Side-chain swaps in a minibinder against a streptococcal DUF1934 protein

The starting design was a 63-residue minibinder that laid three strands against its target, a DUF1934 domain-containing protein from Streptococcus. Nothing was tested at the bench, so every structure and every effect on binding described here is a computed prediction.

Target sequence: MKLQLTNHIRFGDETEIIQEIHDCEWREKGGYQYLIYQNTDKEKVVIKYNETELTMSRFSNPQSIMKFFAGKKVLIALPTPMGVQQFLTDTSHYHLDCSCQKLDLHYHLLQAQTEMLFASYHLELSWD

Starting binder sequence: GWRIASFIAGKMSKEEAEETVEELKERAKELKEKEGDPKLEFKVSLEYDEDKNAAIAVLFRRR

Computed backbone of the complex, before any changes:
């Protein structure tokens, strides 16, 4: 099974498109679905999702966990080169198409204390 | 494409925000010297919000 991730990223006036294709494993447990793959740095990544939420866990040192709920702000803590920093994910669009095996996720990443916009993302997942 | 190498964010005056830009430029010089890769490029961006007295300054890198 192949997972394609396409992420359209905007930092201020800069835009970037990142595309990744990985071999992945698909599983279902307890009302959630899972996509499991190894990234380019050889780290295990687990994407846990359903119709309204998605959690991306990267098994790095320290571990990175990003959490999204449709239409809600979620506090997360991310490792950065300058240590662990707090952000909010503010998810404006979340669409799961199970029959097509696609998921679209649009969110802002906000600095937690000020809620200033750090970056905007359109993440598209496709697996088959 | 551009990747984030470092950033400074939080409540600050505009003058403090401009100082953080200079700090990130110094950081870029240190990283460029340390890695020694002539294709390595850096840039600094600054977003300042007057209503919040807050800023985000980002050091970007690419090869």
């Amino acid at each position: 099974m192949k997972l394609q991730l396409t992420n359209h990223i905007r930092f201020g006036d800069e835009t970037e498109i990142i595309q990744e294709i990985h071999d992945c494993e698909w599983r279902e447990k307890g009302g959630y679905q899972y996509l499991i793959y190894q990234n380019t740095d050889k780290e295990k990544v687990v994407i846990k999702y359903n119709e309204t939420e998605l959690t991306m866990s990267r098994f790095s040192n320290p571990q990175s966990i990003m959490k999204f709920f449709a239409g809600k702000k979620v506090l997360i803590a991310l490792p950065t080169p300058m240590g662990v920093q707090q952000f909010l994910t503010d998810t404006s669009h979340y669409h799961l198409d199970c029959s097509c095996q696609k998921l679209d996720l649009h969110y802002h990443l906000l600095q937690a204390q000020t809620e200033m916009l750090f970056a905007s993302y359109h993440l598209e997942l496709s697996w088959d | 494409g551009w990747r984030i190498a470092s950033f400074i964010a939080g409540k600050m005056s505009k003058e403090e925000a401009e100082e953080t830009v200079e700090e990130l430029k110094e950081r870029a010089k240190e990283l460029k010297e340390k890695e020694g890769d002539p294709k390595l490029e850096f840039k600094v961006s600054l977003e300042y919000d007057e209503d919040k007295n807050a800023a985000i300054a980002v050091l970007f890198r690419r090869r």

On the binder's first strand, I4 lay against target F11 and F118, F7 against target M82, Q85, F87 and F118, and A9 against target Q111. On the second, K43 formed a salt bridge with target E14, while E47 and D49 rested on target M116. Binder K52, in a loop, hydrogen-bonded to the backbone of target T114. On the third strand, A54 met target T114, I56 met target M116 and F118, and F60 met target F11. Every swap below is in the binder, and each trial was built on the running best, initially this design.

1. S6Y and K43R changed the first and second strands. Binder S6 had only grazed target M82, and K43 had paired with target E14. With these swaps, the binder was predicted to rank alongside the running best. Y6 settled against M82, and R43 reached target F11 and bridged to both E14 and E16. The pose shifted, however: binder W2 picked up target F11 and E16, while I4 left F11, and E47 and D49 left target M116. Gains and losses may have cancelled, and the starting design was retained.

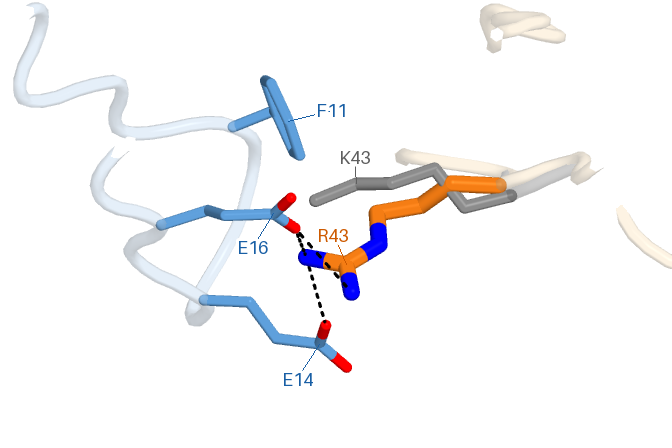
K43R near target F11, E14 and E16, with the old binder laid onto the new pose, the old side chain gray, the new one orange and target residues blue. Each close-up shows one of several predicted models, with close polar atoms joined by dashes; a bond that most other predictions lack is treated as absent in the text.

2. W2Y altered the N-terminal loop, and I56L the third strand. Binder W2 had scarcely reached target E14 and E16, and I56 had rested on target M116 and F118. So modified, the binder was predicted to bind far more readily, and it became the running best. Y2 lay against target F11 and E16, with a backbone hydrogen bond to E16, and L56 added target Q111 to its predecessor's contacts. Binder I4 exchanged target F11 for F87, S6 closed on target M82, and D49 and A54 loosened their contacts. An anchored N-terminus and a better-fitting aliphatic side chain could both have helped, apparently outweighing the approach of binder R3 to the like-charged target R58.

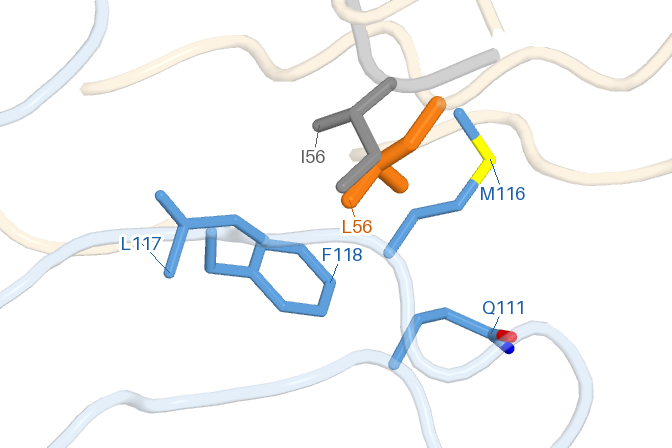
I56L beside target Q111, M116, L117 and F118.

3. S6Y and K43R were tried again in this new background. Binder S6 now sat against target M82, and K43 touched target F11 and formed a salt bridge with E14. The pair was a likely improvement and was carried forward. Y6 and R43 kept the same partners, so the contacts alone do not explain the gain. A ring offers methionine more surface than serine does, and arginine spreads its charge over a broad, flat group. Set beside trial 1, the result showed that the same swaps can fare differently in different backgrounds.

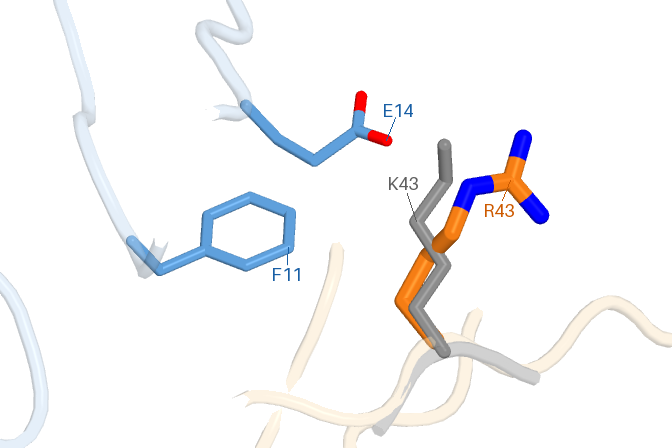
K43R beside target F11 and E14.

4. A54S and F60M both fell on the third strand, where A54 had just brushed target M116 and F60 had lain against target F11. Checked in silico, the variant looked like a large downgrade and was dropped. S54 remained marginal and M60 still touched F11, as binder S45 and V58 now did too. But binder Y2 lost F11 and its backbone hydrogen bond to target E16. Replacing a rigid ring with a flexible chain may have disturbed the packing around F11, though the serine's share is unknown.

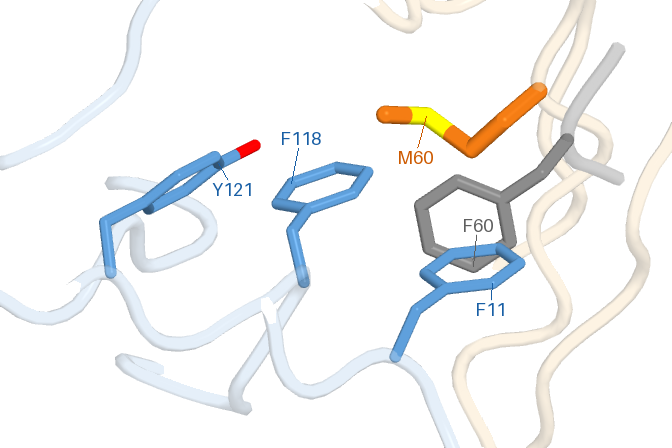
F60M with target F11, F118 and Y121.

5. F7A and R62L came next. On the first strand, F7 had contacted target M82, Q85 and F118; on the third, R62 had formed a salt bridge with target E16. As far as predicted binding went, the pair was severely detrimental and was not kept. No reliable pose emerged. Alanine cannot fill the space of a phenyl ring, and leucine cannot pair with a carboxylate, so either loss could have been responsible.

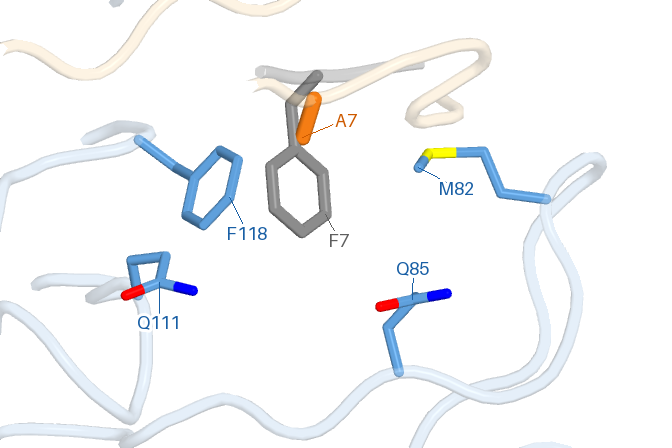
F7A laid onto the earlier pose, with target M82, Q85, Q111 and F118.

6. A54F and F60Y enlarged the binder's alanine at the edge of target M116 and added a hydroxyl to the ring that met target F11. With these swaps, the binder was predicted to rank far below the running best, which stood. The complex could not be placed with confidence. A phenyl ring may have been too large at position 54, or the hydroxyl may have been unwelcome in the nonpolar surroundings of F11.

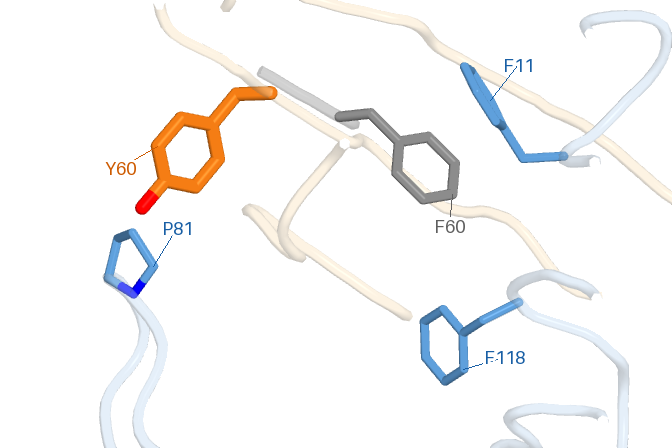
F60Y laid onto the earlier pose, with target F11, P81 and F118.

7. Y6F and A54W removed the hydroxyl from the binder ring lying on target M82 and put tryptophan where alanine had skimmed target M116. This binder was expected to bind much less readily and was set aside. Again there was no trustworthy pose. Since phenylalanine preserves the ring at position 6, the bulk at 54 is the more natural suspect, as it would be in trial 6, but neither trial isolated it.

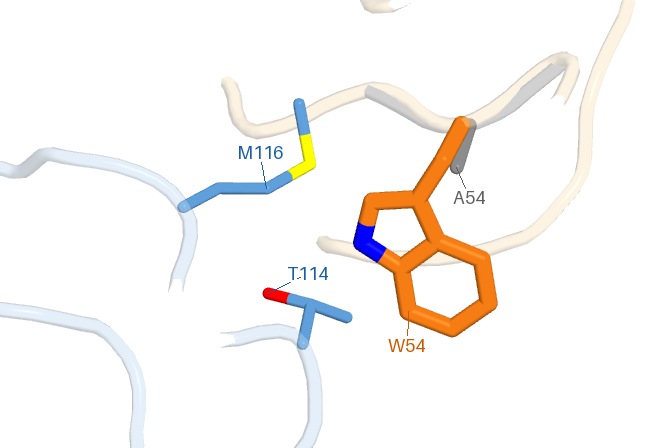
A54W laid onto the earlier pose, with target T114 and M116.

8. Y2W and A54M restored the original loop residue and lengthened the side chain near target M116. Binder Y2 had held target F11 and E16, while A54 had made little contact. The pair was likely a setback and was not adopted. W2 touched target F11, E16 and I18 but lacked the backbone hydrogen bond to E16. M54 reached M116, and binder R3 formed salt bridges with target D41 and E43. The added contacts did not translate into a better prediction, perhaps because the larger ring kept the loop from seating as before.

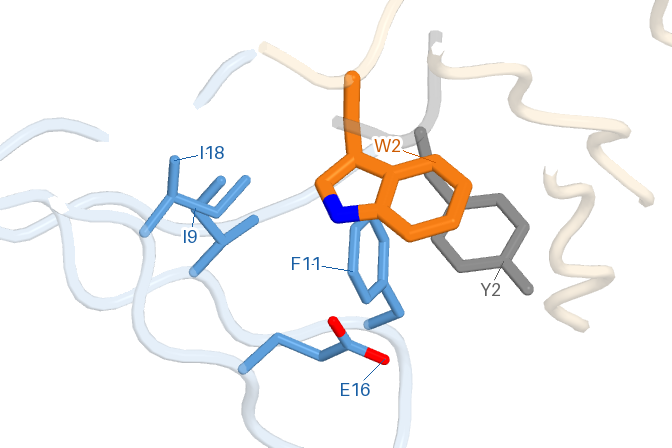
Y2W with target I9, F11, E16 and I18.

9. Y6G and L56I removed the binder side chain resting on target M82 and returned isoleucine to the site where leucine had met target Q111, M116 and F118. In the calculation, this looked like a major downgrade, and the running best stayed. G6 hardly reached M82, whereas I56 kept leucine's partners. The N-terminus rearranged: binder G1 hydrogen-bonded through its backbone to target E20, and Y2 met target I18 and traded its backbone bond to E16 for a different hydrogen bond to that residue. Glycine favors strands poorly, so it may have cost rigidity as well as packing.

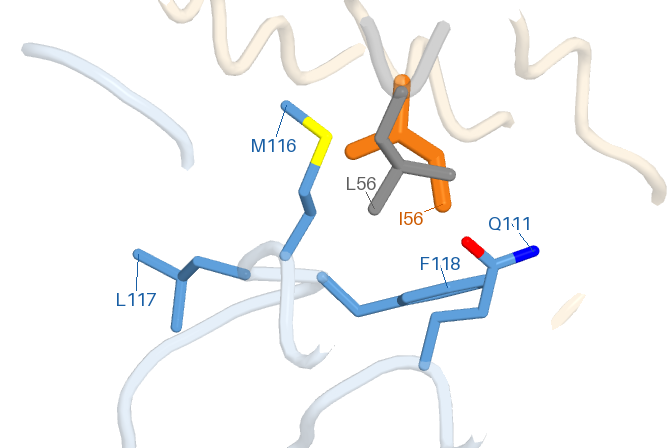
L56I with target Q111, M116, L117 and F118.

10. A5V and L56E changed a first-strand alanine at the fringe of target P81 and M82, and the leucine seated among target Q111, M116 and F118. For modelled binding, the combination was strongly detrimental and was discarded. It gave no dependable pose. Burying a carboxylate against methionine and phenylalanine means shedding water without gaining a countercharge, which seems the likelier problem, although valine may also have crowded the target's loop.

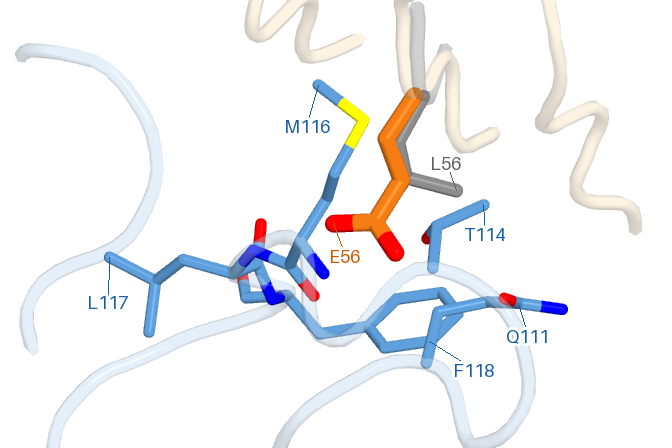
L56E laid onto the earlier pose, with target Q111, T114, M116, L117 and F118.

11. Y6R and D49T replaced the binder's ring on target M82 and a second-strand aspartate that only grazed target M116. With these swaps, the binder likely ranked far below the running best, and neither was kept. R6 still lay on M82 and T49 remained peripheral, but the pose moved. Binder A5 gained a backbone hydrogen bond to target T80 and F7 reached target F87, while Y2 lost both F11 and E16 of the target. A flexible, charged side chain may have been a poor substitute for the ring, even with the same neighbor.

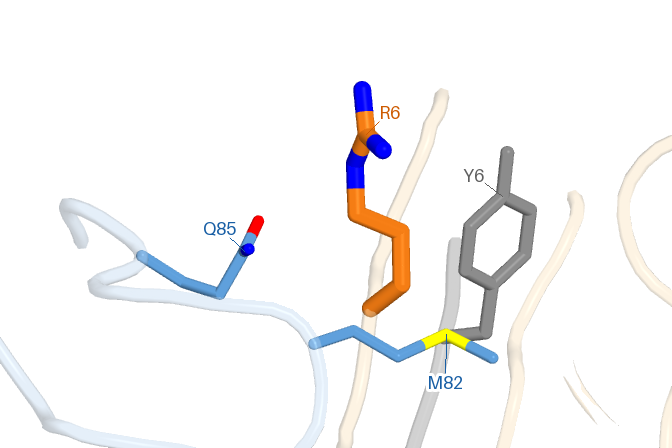
Y6R with target M82 and Q85.

12. E47K and L56N reversed a second-strand charge beside target M116 and L117 and made polar the side chain that had touched target Q111, M116 and F118. The binder was now predicted to bind less readily, so the running best was unchanged. K47 kept only M116. N56 stayed against M116 and F118 and hydrogen-bonded to Q111 and the backbone of L117. In a shifted pose, binder Y6 and F7 gained contacts around target T80, P81 and F87, but Y2 came away from target F11 and E16. The new hydrogen bonds may have partly paid for burying an amide, without making up for the lost anchor.

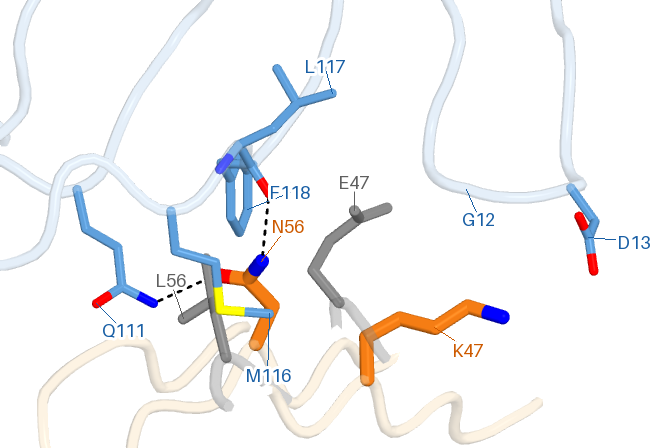
L56N and E47K with target Q111, M116, L117 and F118.

13. L56K and V58E introduced opposite charges on the third strand. Binder L56 had contacted target Q111, M116 and F118, and V58 had also leaned on F118. The pair was likely a severe setback and was rejected. No convincing pose was found. Although lysine and glutamate can pair with each other, they probably made a poor cover for the nonpolar ring of F118.

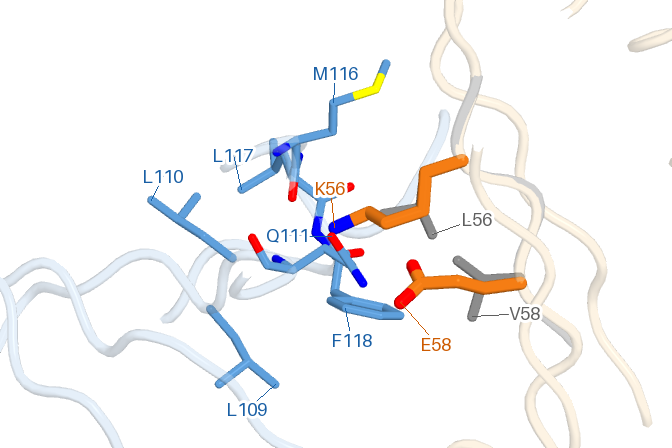
L56K and V58E laid onto the earlier pose, with target L109, Q111, M116 and F118.

14. I4V and L56I kept both side chains aliphatic. On the first strand, I4 had touched target F87 and F118, and L56 had shared F118 while also meeting target Q111 and M116. Evaluated computationally, the variant looked like a steep downgrade and was not pursued. Its pose was too uncertain to interpret. Shortening one side chain and moving the branch of another may have loosened the fit around F118. Isoleucine at 56 had supported a pose in the starting design and in trial 9, so it is unlikely to explain this alone.

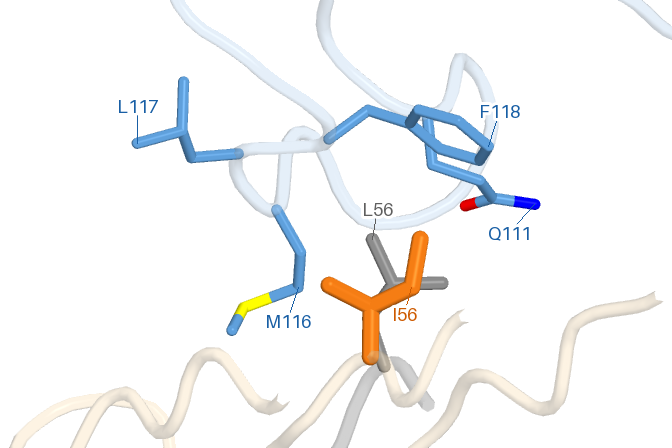
L56I with target Q111, M116, L117 and F118.

15. G1A and A9S made small additions at the N-terminus and on the first strand. Binder G1 had barely reached target E16 and I18, and A9 had rested against target Q111. In terms of predicted binding, the pair was beneficial, and it became the running best. The methyl of A1 met I18, and S9 hydrogen-bonded to Q111. Each matched its neighbor's chemistry with little added bulk, and either or both could account for the gain.

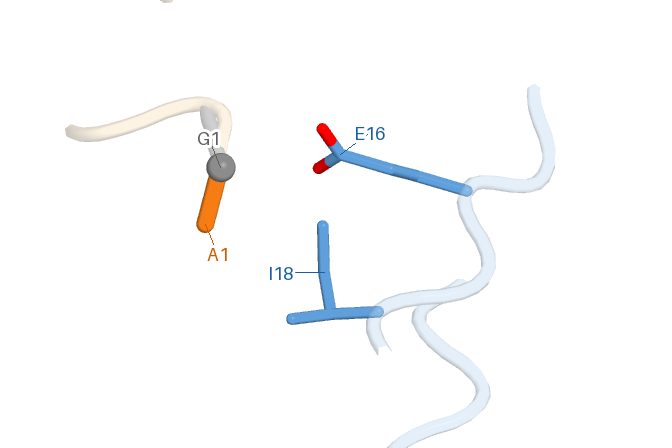
G1A beside target E16 and I18.

16. A1I and L56M enlarged the binder residue on target I18 and replaced the leucine among target Q111, M116 and F118 with an unbranched chain. With these swaps, the binder was predicted to rank far below the running best, which was retained. M56 kept the same partners, but I1 only skimmed target I18 and E20. Binder Y2 gained I18 and lost its backbone hydrogen bond to target E16, and R43 packed less closely with target E14, although R3 bridged to target D41 and E43. Isoleucine may have been too bulky for the terminal site, but an effect of methionine cannot be excluded.

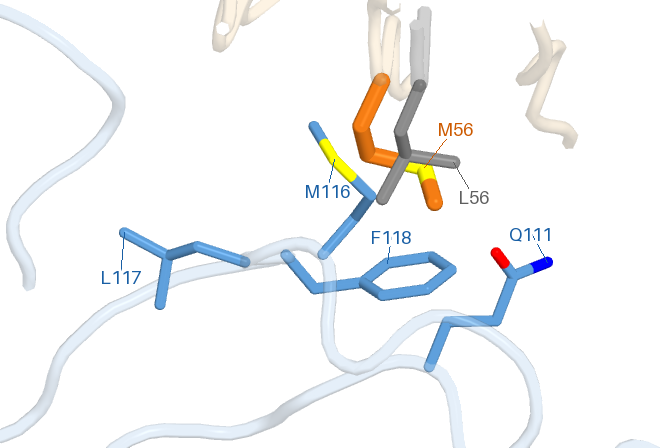
L56M with target Q111, M116, L117 and F118.

The best design overall came from trial 15. It carried G1A, W2Y, S6Y, A9S, K43R and I56L, had a confidently modelled interface, and was predicted to bind far better than the start.

Final binder sequence: AYRIAYFISGKMSKEEAEETVEELKERAKELKEKEGDPKLEFRVSLEYDEDKNAALAVLFRRR

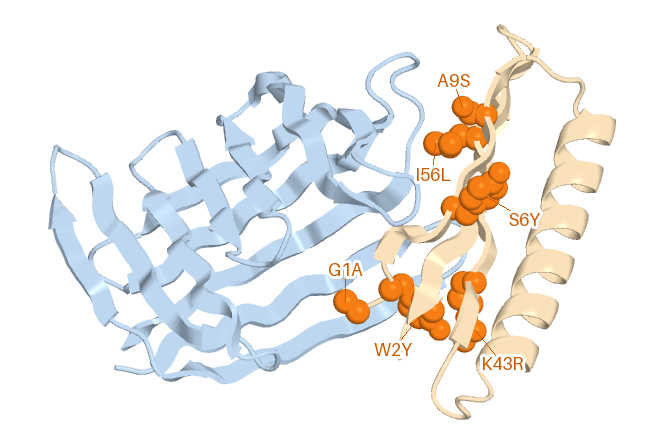
The whole final complex, with the target pale blue, the binder pale orange and the side chains that differ from the start as orange spheres.

What the predictions favor against this target is closely fitted nonpolar packing with a few well-placed polar partners, bearing in mind that every swap was tested in a pair. Target F118 was best covered by binder I4, F7, L56 and V58, target M82 by the rings of Y6 and F7, and target F11 by Y2 and F60. Binder Y2 seemed especially informative, because its backbone hydrogen bond to target E16 was missing in every posed variant that fell below a design containing it. Around these, the predictions favor arginines at binder 43 and 62 for target E14 and E16, alanine at 1 for target I18, and serine at 9 for target Q111. They argue against charges at binder 56 and 58, trimming 4, 6 or 7, replacing F60, and adding bulk at 54 or beyond alanine at 1. Extra contacts elsewhere never made up for an unseated Y2.